# Shaping a minibinder for a DUF4242 protein

The starting design is a 91-residue minibinder that lies edge to edge with a strand of its target, a DUF4242 domain-containing protein from Rhodohalobacter sp. SW132.

Target: MPIYLPLKQYSNKKVPQNPKIYVMPKFVIERDLPGIHALNERDKKAAALNSYRAAKEIGPEIHWIHSYISKDKSHCVYVADNIDLVRKHADHADAPITNIFEIDYVLEITSSEGA

Starting design: GVRAYRDGDDIVVRARYDEDIDNAEVSVSVPGDNVSASDIDVNVDADDPNTLYVYIYAPDADLEYLFVTVYYEDGSVRDIIAVNVRRLPNQ

Co-folded model of the target and the binder:
């Protein structure tokens, strides 16, 4: 069958791809960070930017999601291909880890709805 | 620029670049708290070849984030797009 027009020339047509979906384990990193609860807004923005940059420098195999900040601790949520990448990120973020937990599942109110 | 939104049960990510897209290879990463992977499609707009569309079909309702990695032809990373699913506008 002759095909003389590339698929890109058709408006809004799907171009077949073989994309991959990666399901990444979730981790929580606990750090002792005295005074973290009292950061002003400028320092909060800087901390978020540092976390983003550290993960980006490693590549697409690790992503920072968000962090929970308490009085003197942070609990930072990441997804990553493996725990070694999480430790490598900690080295880039220049913030030592107190504990790392791999998360198997999340219980929440919607978890009860299928019973 | 990048825009992400819901279209019914689906998520759409539109990424526009400064140059035409010569490779629309992507990968999608989702948190592994046992969320089901969704089917995805990737399209380059034929009338606007610097615009990439990624469609994520009916993702799990508890999905909070997903990440789209876009690659150059040589396999190097062109872009990493973080999508906060909780804050997506409807189309």
């Amino acid at each position: 069958m002759p095909i003389y027009l590339p698929l890109k020339q058709y408006s809004n047509k799907k171009v077949p791809q073989n994309p991959k979906i990666y399901v990444m384990p979730k981790f929580v990193i606990e750090r002792d960070l005295p005074g973290i609860h009292a950061l002003n807004e400028r320092d909060k923005k800087a901390a978020a930017l540092n976390s983003y940059r550290a993960a980006k420098e490693i590549g697409p195999e690790i992503h920072w999601i968000h962090s929970y900040i308490s009085k003197d601790k942070s609990h930072c949520v990441y997804v990553a291909d493996n725990i070694d990448l999480v430790r490598k990120h900690a080295d880039h973020a220049d913030a030592p880890i107190t504990n790392i937990f791999e998360i198997d599942y999340v219980l929440e109110i919607t978890s009860s709805e299928g019973a | 620029g990048v825009r992400a939104y819901r279209d019914g049960d689906d998520i759409v990510v539109r990424a526009r670049y400064d140059e035409d897209i010569d490779n629309a290879e992507v990968s999608v990463s989702v948190p592994g708290d046992n969320v089901s992977a969704s089917d995805i499609d990737v399209n380059v707009d034929a009338d606007d070849p610097n615009t990439l569309y990624v469609y994520i079909y009916a993702p799990d309702a508890d999905l909070e984030y997903l990440f789209v990695t876009v690659y150059y032809e040589d396999g190097s990373v062109r872009d990493i797009i973080a999508v906060n699913v909780r804050r997506l506008p409807n189309q």

On binder strand 3, V28, V30 and G32 form backbone hydrogen bonds along target K20, Y22 and M24. Binder strands 6 and 7 cover a neighboring patch that includes target P60, H63, I65 and V79. All structures and binding outcomes here are computed predictions, not measurements. Each trial mutates the best design so far and is compared with it.

## Trial 1: V28W/V30K

Binder V28 pairs with the backbone of target K20 and Y22, while V30 pairs with Y22 and M24 and touches V23. What does V28W/V30K do?

The variant is predicted to bind worse, with no reliable placement on the target. Valine suits strands, and a bulky ring or a partly buried charge could disturb the pairing, though either mutation might be responsible.

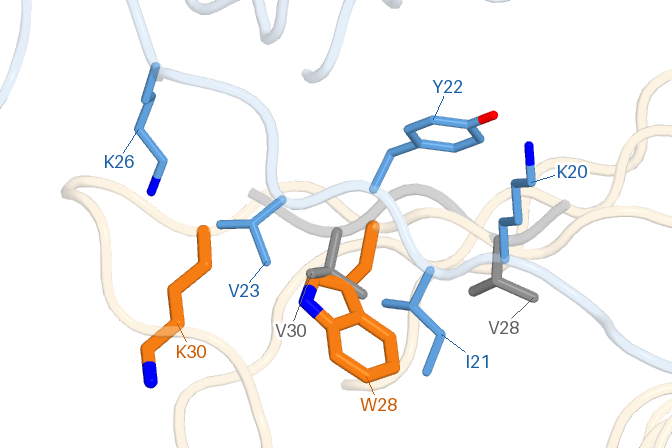
V28W/V30K overlaid on the earlier pose near target K20, Y22 and V23, with old side chains gray, new ones orange and target residues blue. Here and below, any dashes link polar atoms that lie close in one sampled model; only those that persist from model to model count as bonds in the text.

## Trial 2: S29A/S38D

Binder S29 rests on target M24, and loop residue S38 grazes target I21. How does S29A/S38D compare?

Predicted binding is about the same, so the starting design stays. A29 touches target Y22 and M24, while D38 makes no lasting contact. The binder shifts, gaining bonds to target Q17 and K20 but losing its hold on Y10. The serine hydroxyl at 29 appears dispensable.

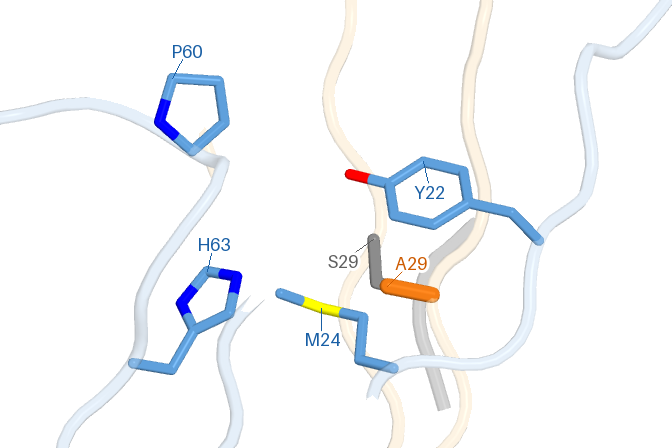
S29A beside target Y22 and M24.

## Trial 3: D41N/F67Y

Binder D41 has no stable target contact, whereas F67 on strand 6 lies against target H63, I65 and V79. What follows from D41N/F67Y?

The pair is computed to be unfavorable, and the complex becomes uncertain. Tyrosine may push a hydroxyl into a largely nonpolar patch without a hydrogen-bond partner, although D41N could also contribute.

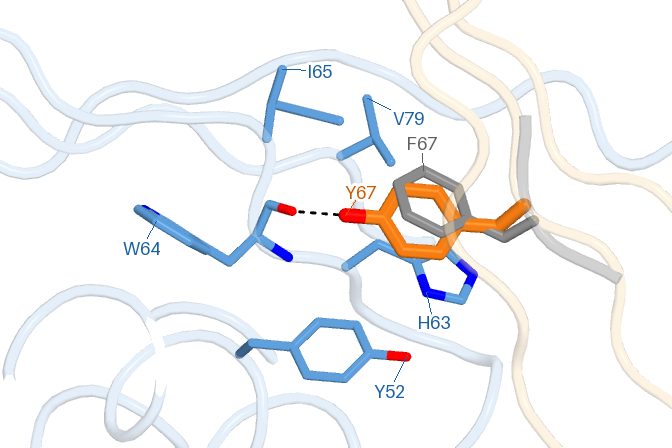
F67Y among target H63, I65 and V79.

## Trial 4: I21L/A82D

Neither binder I21, in a loop, nor A82, on strand 7, holds a contact with the target. Does I21L/A82D change the prediction?

This variant is predicted to bind better, and both mutations are carried forward. L21 stays off the interface, but D82 forms a salt bridge with K56 on a target helix. That charge pairing is the likeliest explanation, though it is not tested alone.

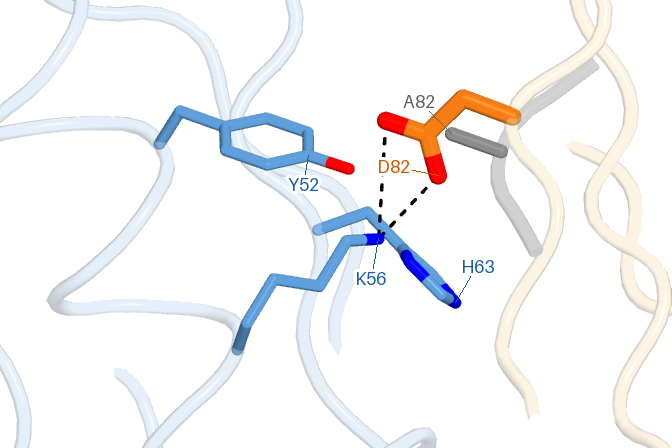
A82D with target Y52, K56 and H63.

## Trial 5: N23E/D62S

Binder N23 touches target K14. Binder D62 hydrogen-bonds to target T110 but sits near the like-charged E108. Where does N23E/D62S lead?

Predicted binding is essentially unchanged, and the pair is not kept. In a shifted pose, E23 touches target K8 and S62 loses steady contact. Relief from repulsion may offset the lost hydrogen bond.

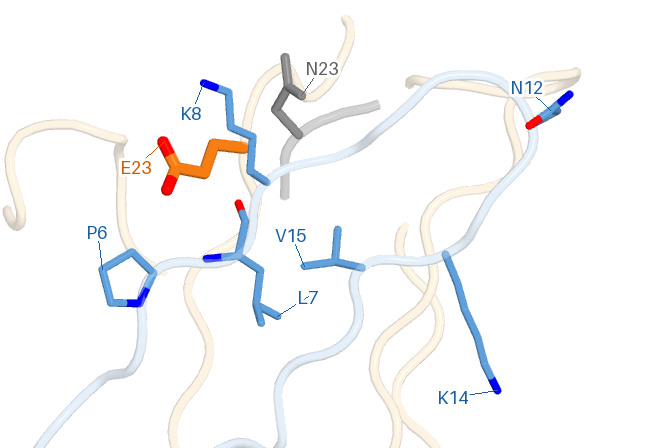
N23E near target K8, N12 and K14.

## Trial 6: A46E/F67G

Binder A46 now has no consistent target contact, while F67 covers target H63, I65 and V79. How does A46E/F67G fare?

Predicted binding is weaker. E46 only skims target S11, N12 and K13, and G67 scarcely reaches H63. As the binder moves, its Y65 picks up target H63 and V79, but its V42 leaves target P19. Removing the phenyl ring probably leaves a gap that Y65 cannot fully fill.

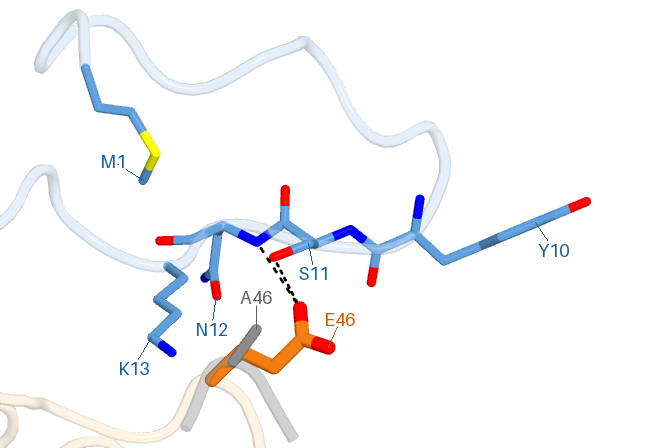
A46E next to target S11, N12 and K13.

## Trial 7: E25G/P31N

At opposite ends of binder strand 3, E25 brushes target P16 and P31 sits on target V79. What is the effect of E25G/P31N?

The mutations are computed to be unfavorable together. The pose moves, G25 still brushes target P16, and N31 trades target V79 for a glancing touch on M24. Losing that nonpolar contact may matter, as may the flexibility gained by removing proline and adding glycine.

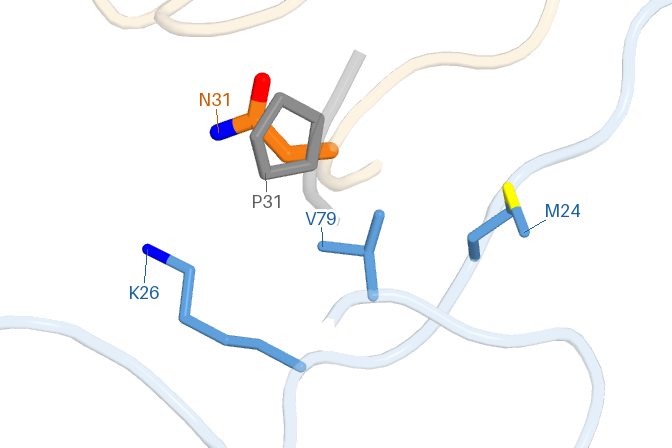
P31N near target M24, K26 and V79.

## Trial 8: N23Q/V77K

Binder loop residues N23 and V77 touch target K14 and P60, respectively. What happens with N23Q/V77K?

Predicted binding is much weaker. Neither new residue keeps a contact, and the shifted binder also loses the packing of F67 on target I65 and I80 on target K56. Because position 23 gives up target K14 in trial 5 with no net cost, V77K is the stronger suspect: charged lysine is a poor substitute for valine against a proline ring.

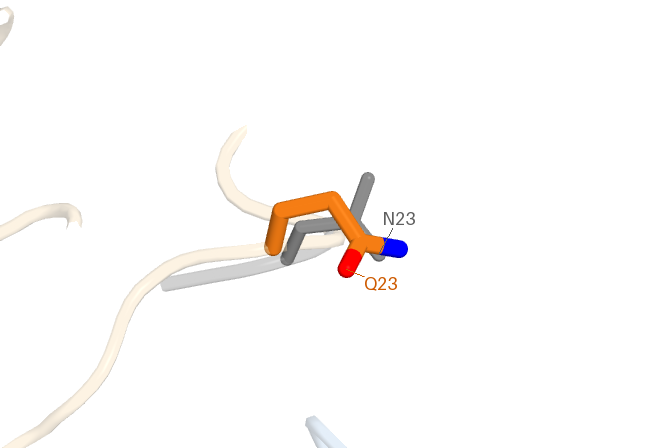
N23Q, with the old binder overlaid on the new pose and no target residue close enough to draw.

## Trial 9: A24I/E25M

Binder A24 and E25 both lie just within reach of target P16. What comes of the more hydrophobic pair A24I/E25M?

Predicted binding hardly changes, and the best design so far stands. The binder shifts, and neither new side chain settles on the target. Extra nonpolar surface presumably offers little without something to bury it against.

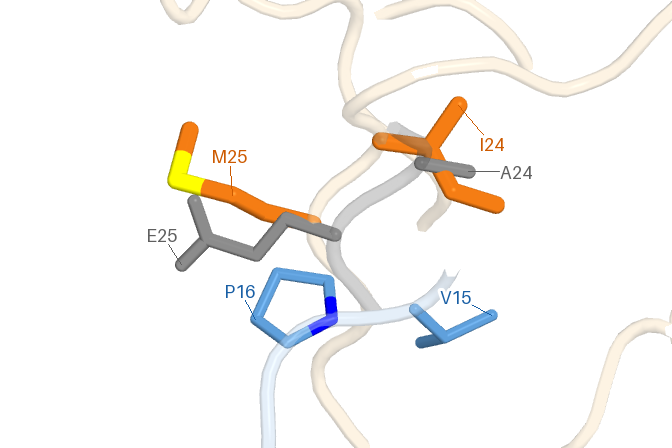
A24I/E25M near target V15 and P16, with the old binder overlaid on the new pose.

## Trial 10: V28P/N43L

Binder V28 hydrogen-bonds to the backbone of target K20 and Y22, and N43 on strand 4 grazes target I3. How does V28P/N43L compare?

The variant is predicted to bind far worse and has no dependable pose. Proline lacks the backbone NH needed for this pairing, so V28P plausibly breaks the joint between the strands. The share of N43L is unknown.

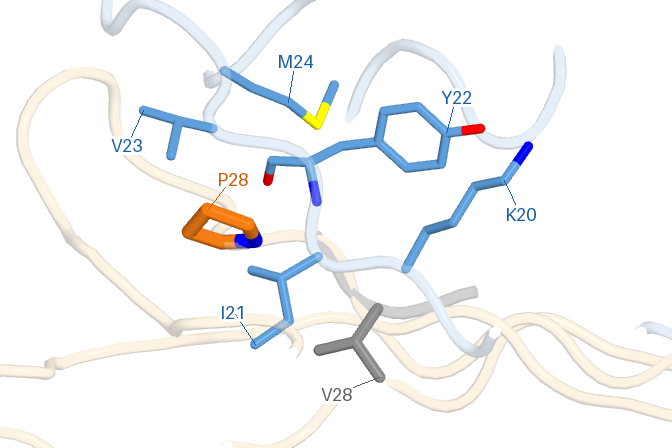
V28P overlaid on the earlier pose along target K20, I21 and Y22.

## Trial 11: E25D/F67H

Binder E25 lightly touches target P16, and F67 meets target H63, I65 and V79. What does E25D/F67H bring?

The combination is computed to be strongly unfavorable, leaving no convincing complex. Histidine keeps a ring but is smaller and more polar than phenylalanine, probably a poor match for target I65 and V79.

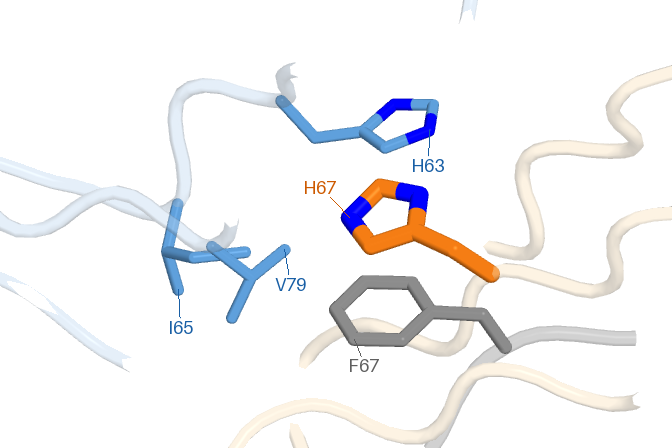
F67H facing target H63, I65 and V79.

## Trial 12: V28I/T69R

Binder V28 pairs with target K20 and Y22, while T69 on strand 6 rests against target P60. What is the result of V28I/T69R?

Predicted binding is far weaker, and the binder's position is unresolved. Isoleucine usually suits strands, so suspicion falls on the long, charged arginine crowding target P60. Still, position 28 may have no room for even one more carbon.

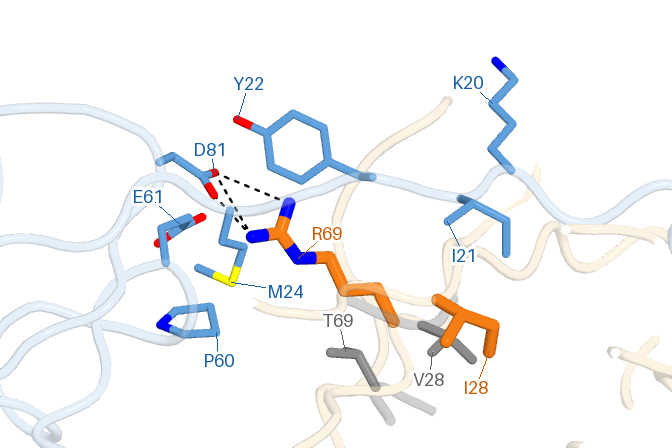
V28I/T69R with target K20, Y22, P60 and E61.

## Trial 13: N23Q/F67H

Binder N23 contacts target K14, and F67 contacts target H63, I65 and V79. How do N23Q and F67H behave together?

The design is predicted to bind much worse, again without a trustworthy pose. Both mutations have appeared in earlier losses, so neither is isolated. However, tyrosine, glycine and histidine at 67 all accompany weaker predicted binding, suggesting that the patch prefers a large nonpolar ring.

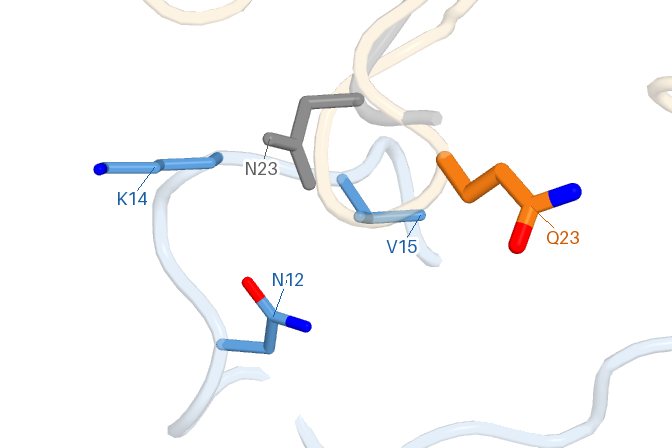
N23Q overlaid on the earlier pose near target N12, K14 and V15.

## Trial 14: A24P/N34D

In the loops flanking binder strand 3, A24 skims target P16 and N34 has no lasting contact. What does A24P/N34D do?

The pair is computed to be favorable and joins the best design so far. P24 only brushes target Q17, and D34 still has no steady partner. The binder shifts: V26 replaces I40 on target P19, and S29 and A37 replace S27 on target Y22. Proline may stiffen the approach to the strand, but the new residues' own contacts do not explain the gain.

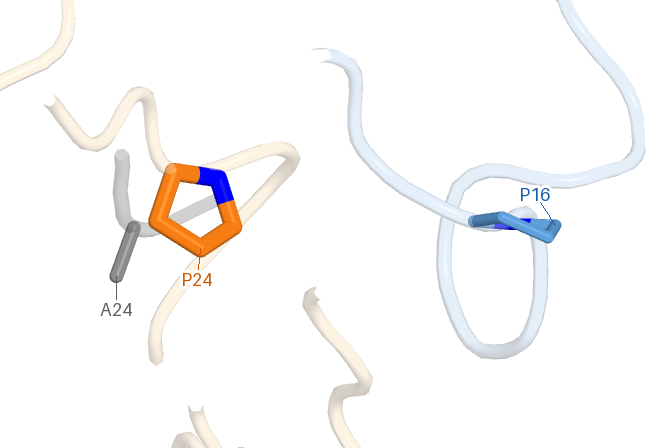
A24P beside target P16.

## Trial 15: E25D/A61V

Neither binder E25 nor loop residue A61 now has a stable target contact. How does E25D/A61V fare?

Predicted binding is stronger, and both mutations are kept. D25 grazes target P16, while V61 stays off the interface. In the adjusted pose, binder S27 retakes target Y22 from S29, and V26 lets go of target P19 and K20. These contacts offer no clear cause. The presence of E25D here does point toward F67H as the trouble in trial 11.

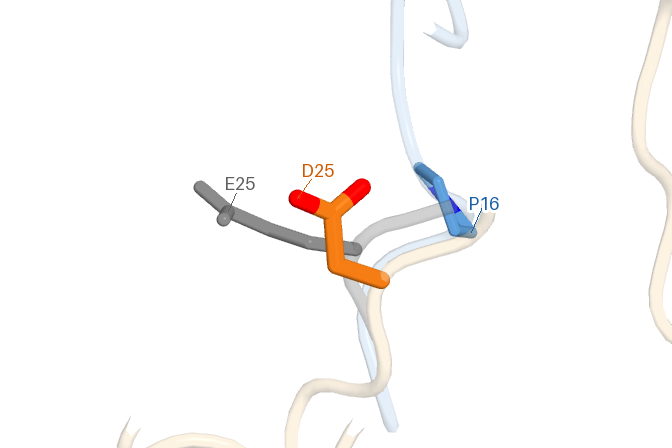
E25D beside target P16.

## Trial 16: D22R/P31V

Binder D22, in a loop, makes no regular target contact, while P31 lies on target V79. What follows from D22R/P31V?

The variant is predicted to bind far worse. R22 finds no partner, and V31 still touches target V79. The pose shifts, adding contacts with target I21 and V23, but binder S27 leaves target K20 and Y22, and G32 loses its backbone bond to target M24. Together with trial 7, this suggests that proline's backbone shape matters beyond its nonpolar contact, though the charge reversal at 22 may also hurt.

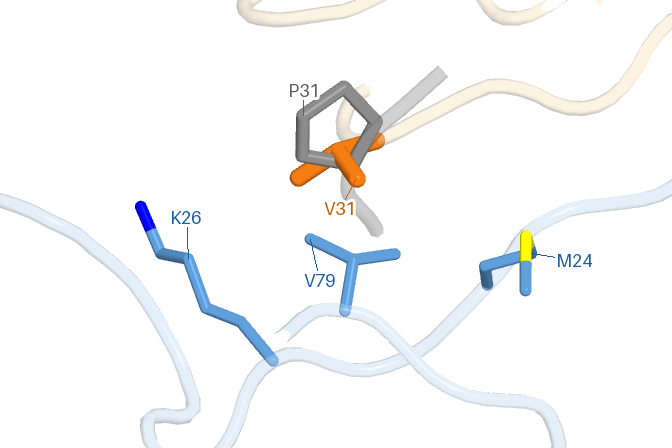
P31V with target M24, K26 and V79.

## What this target wants from a binder

The best design overall comes from trial 15 and carries I21L/A24P/E25D/N34D/A61V/A82D. Its modeled interface is confident, and its predicted binding is far stronger than that of the starting design.

Final design: GVRAYRDGDDIVVRARYDEDLDNPDVSVSVPGDDVSASDIDVNVDADDPNTLYVYIYAPDVDLEYLFVTVYYEDGSVRDIIDVNVRRLPNQ

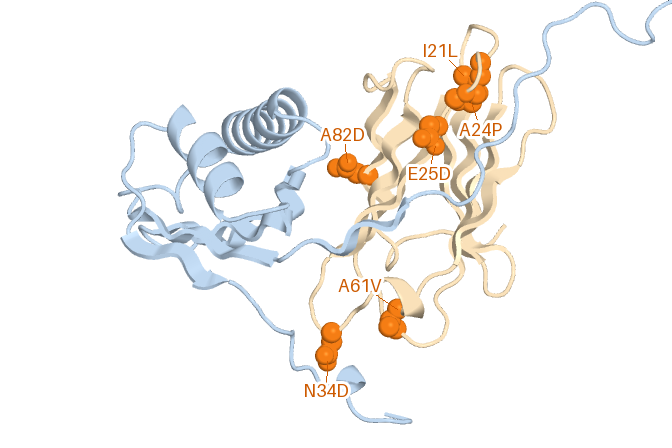
The final complex, with the target pale blue, the binder pale orange and side chains that differ from the start as orange spheres.

The predictions favor an intact edge strand, with binder V28, V30 and G32 bonded to the backbone of target K20, Y22 and M24. They favor valines at 28 and 30 and proline at 31, while 29 accepts serine or alanine. Alongside, binder F67 supplies a nonpolar ring for target H63, I65 and V79, and the uncharged T69, V77 and I80 cover target P60. Binder I40, V42 and V44 add hydrophobic contacts along target V15, P16, P19 and I21.

Around the rim, the models favor complementary charges: binder D82 with target K56, binder D33 with target K26, and binder R86 with target E108. Of these, only D82 comes from a mutation. Peripheral changes such as A24P/N34D and E25D/A61V also strengthen predicted binding, perhaps by adjusting how the binder sits.

Because every trial changes two residues, individual preferences remain inferences. With that limit, the predictions argue against proline or extra bulk at binder 28, lysine at 30, replacing P31, a polar ring or glycine at 67, and long positive side chains at 69 or 77 against target P60.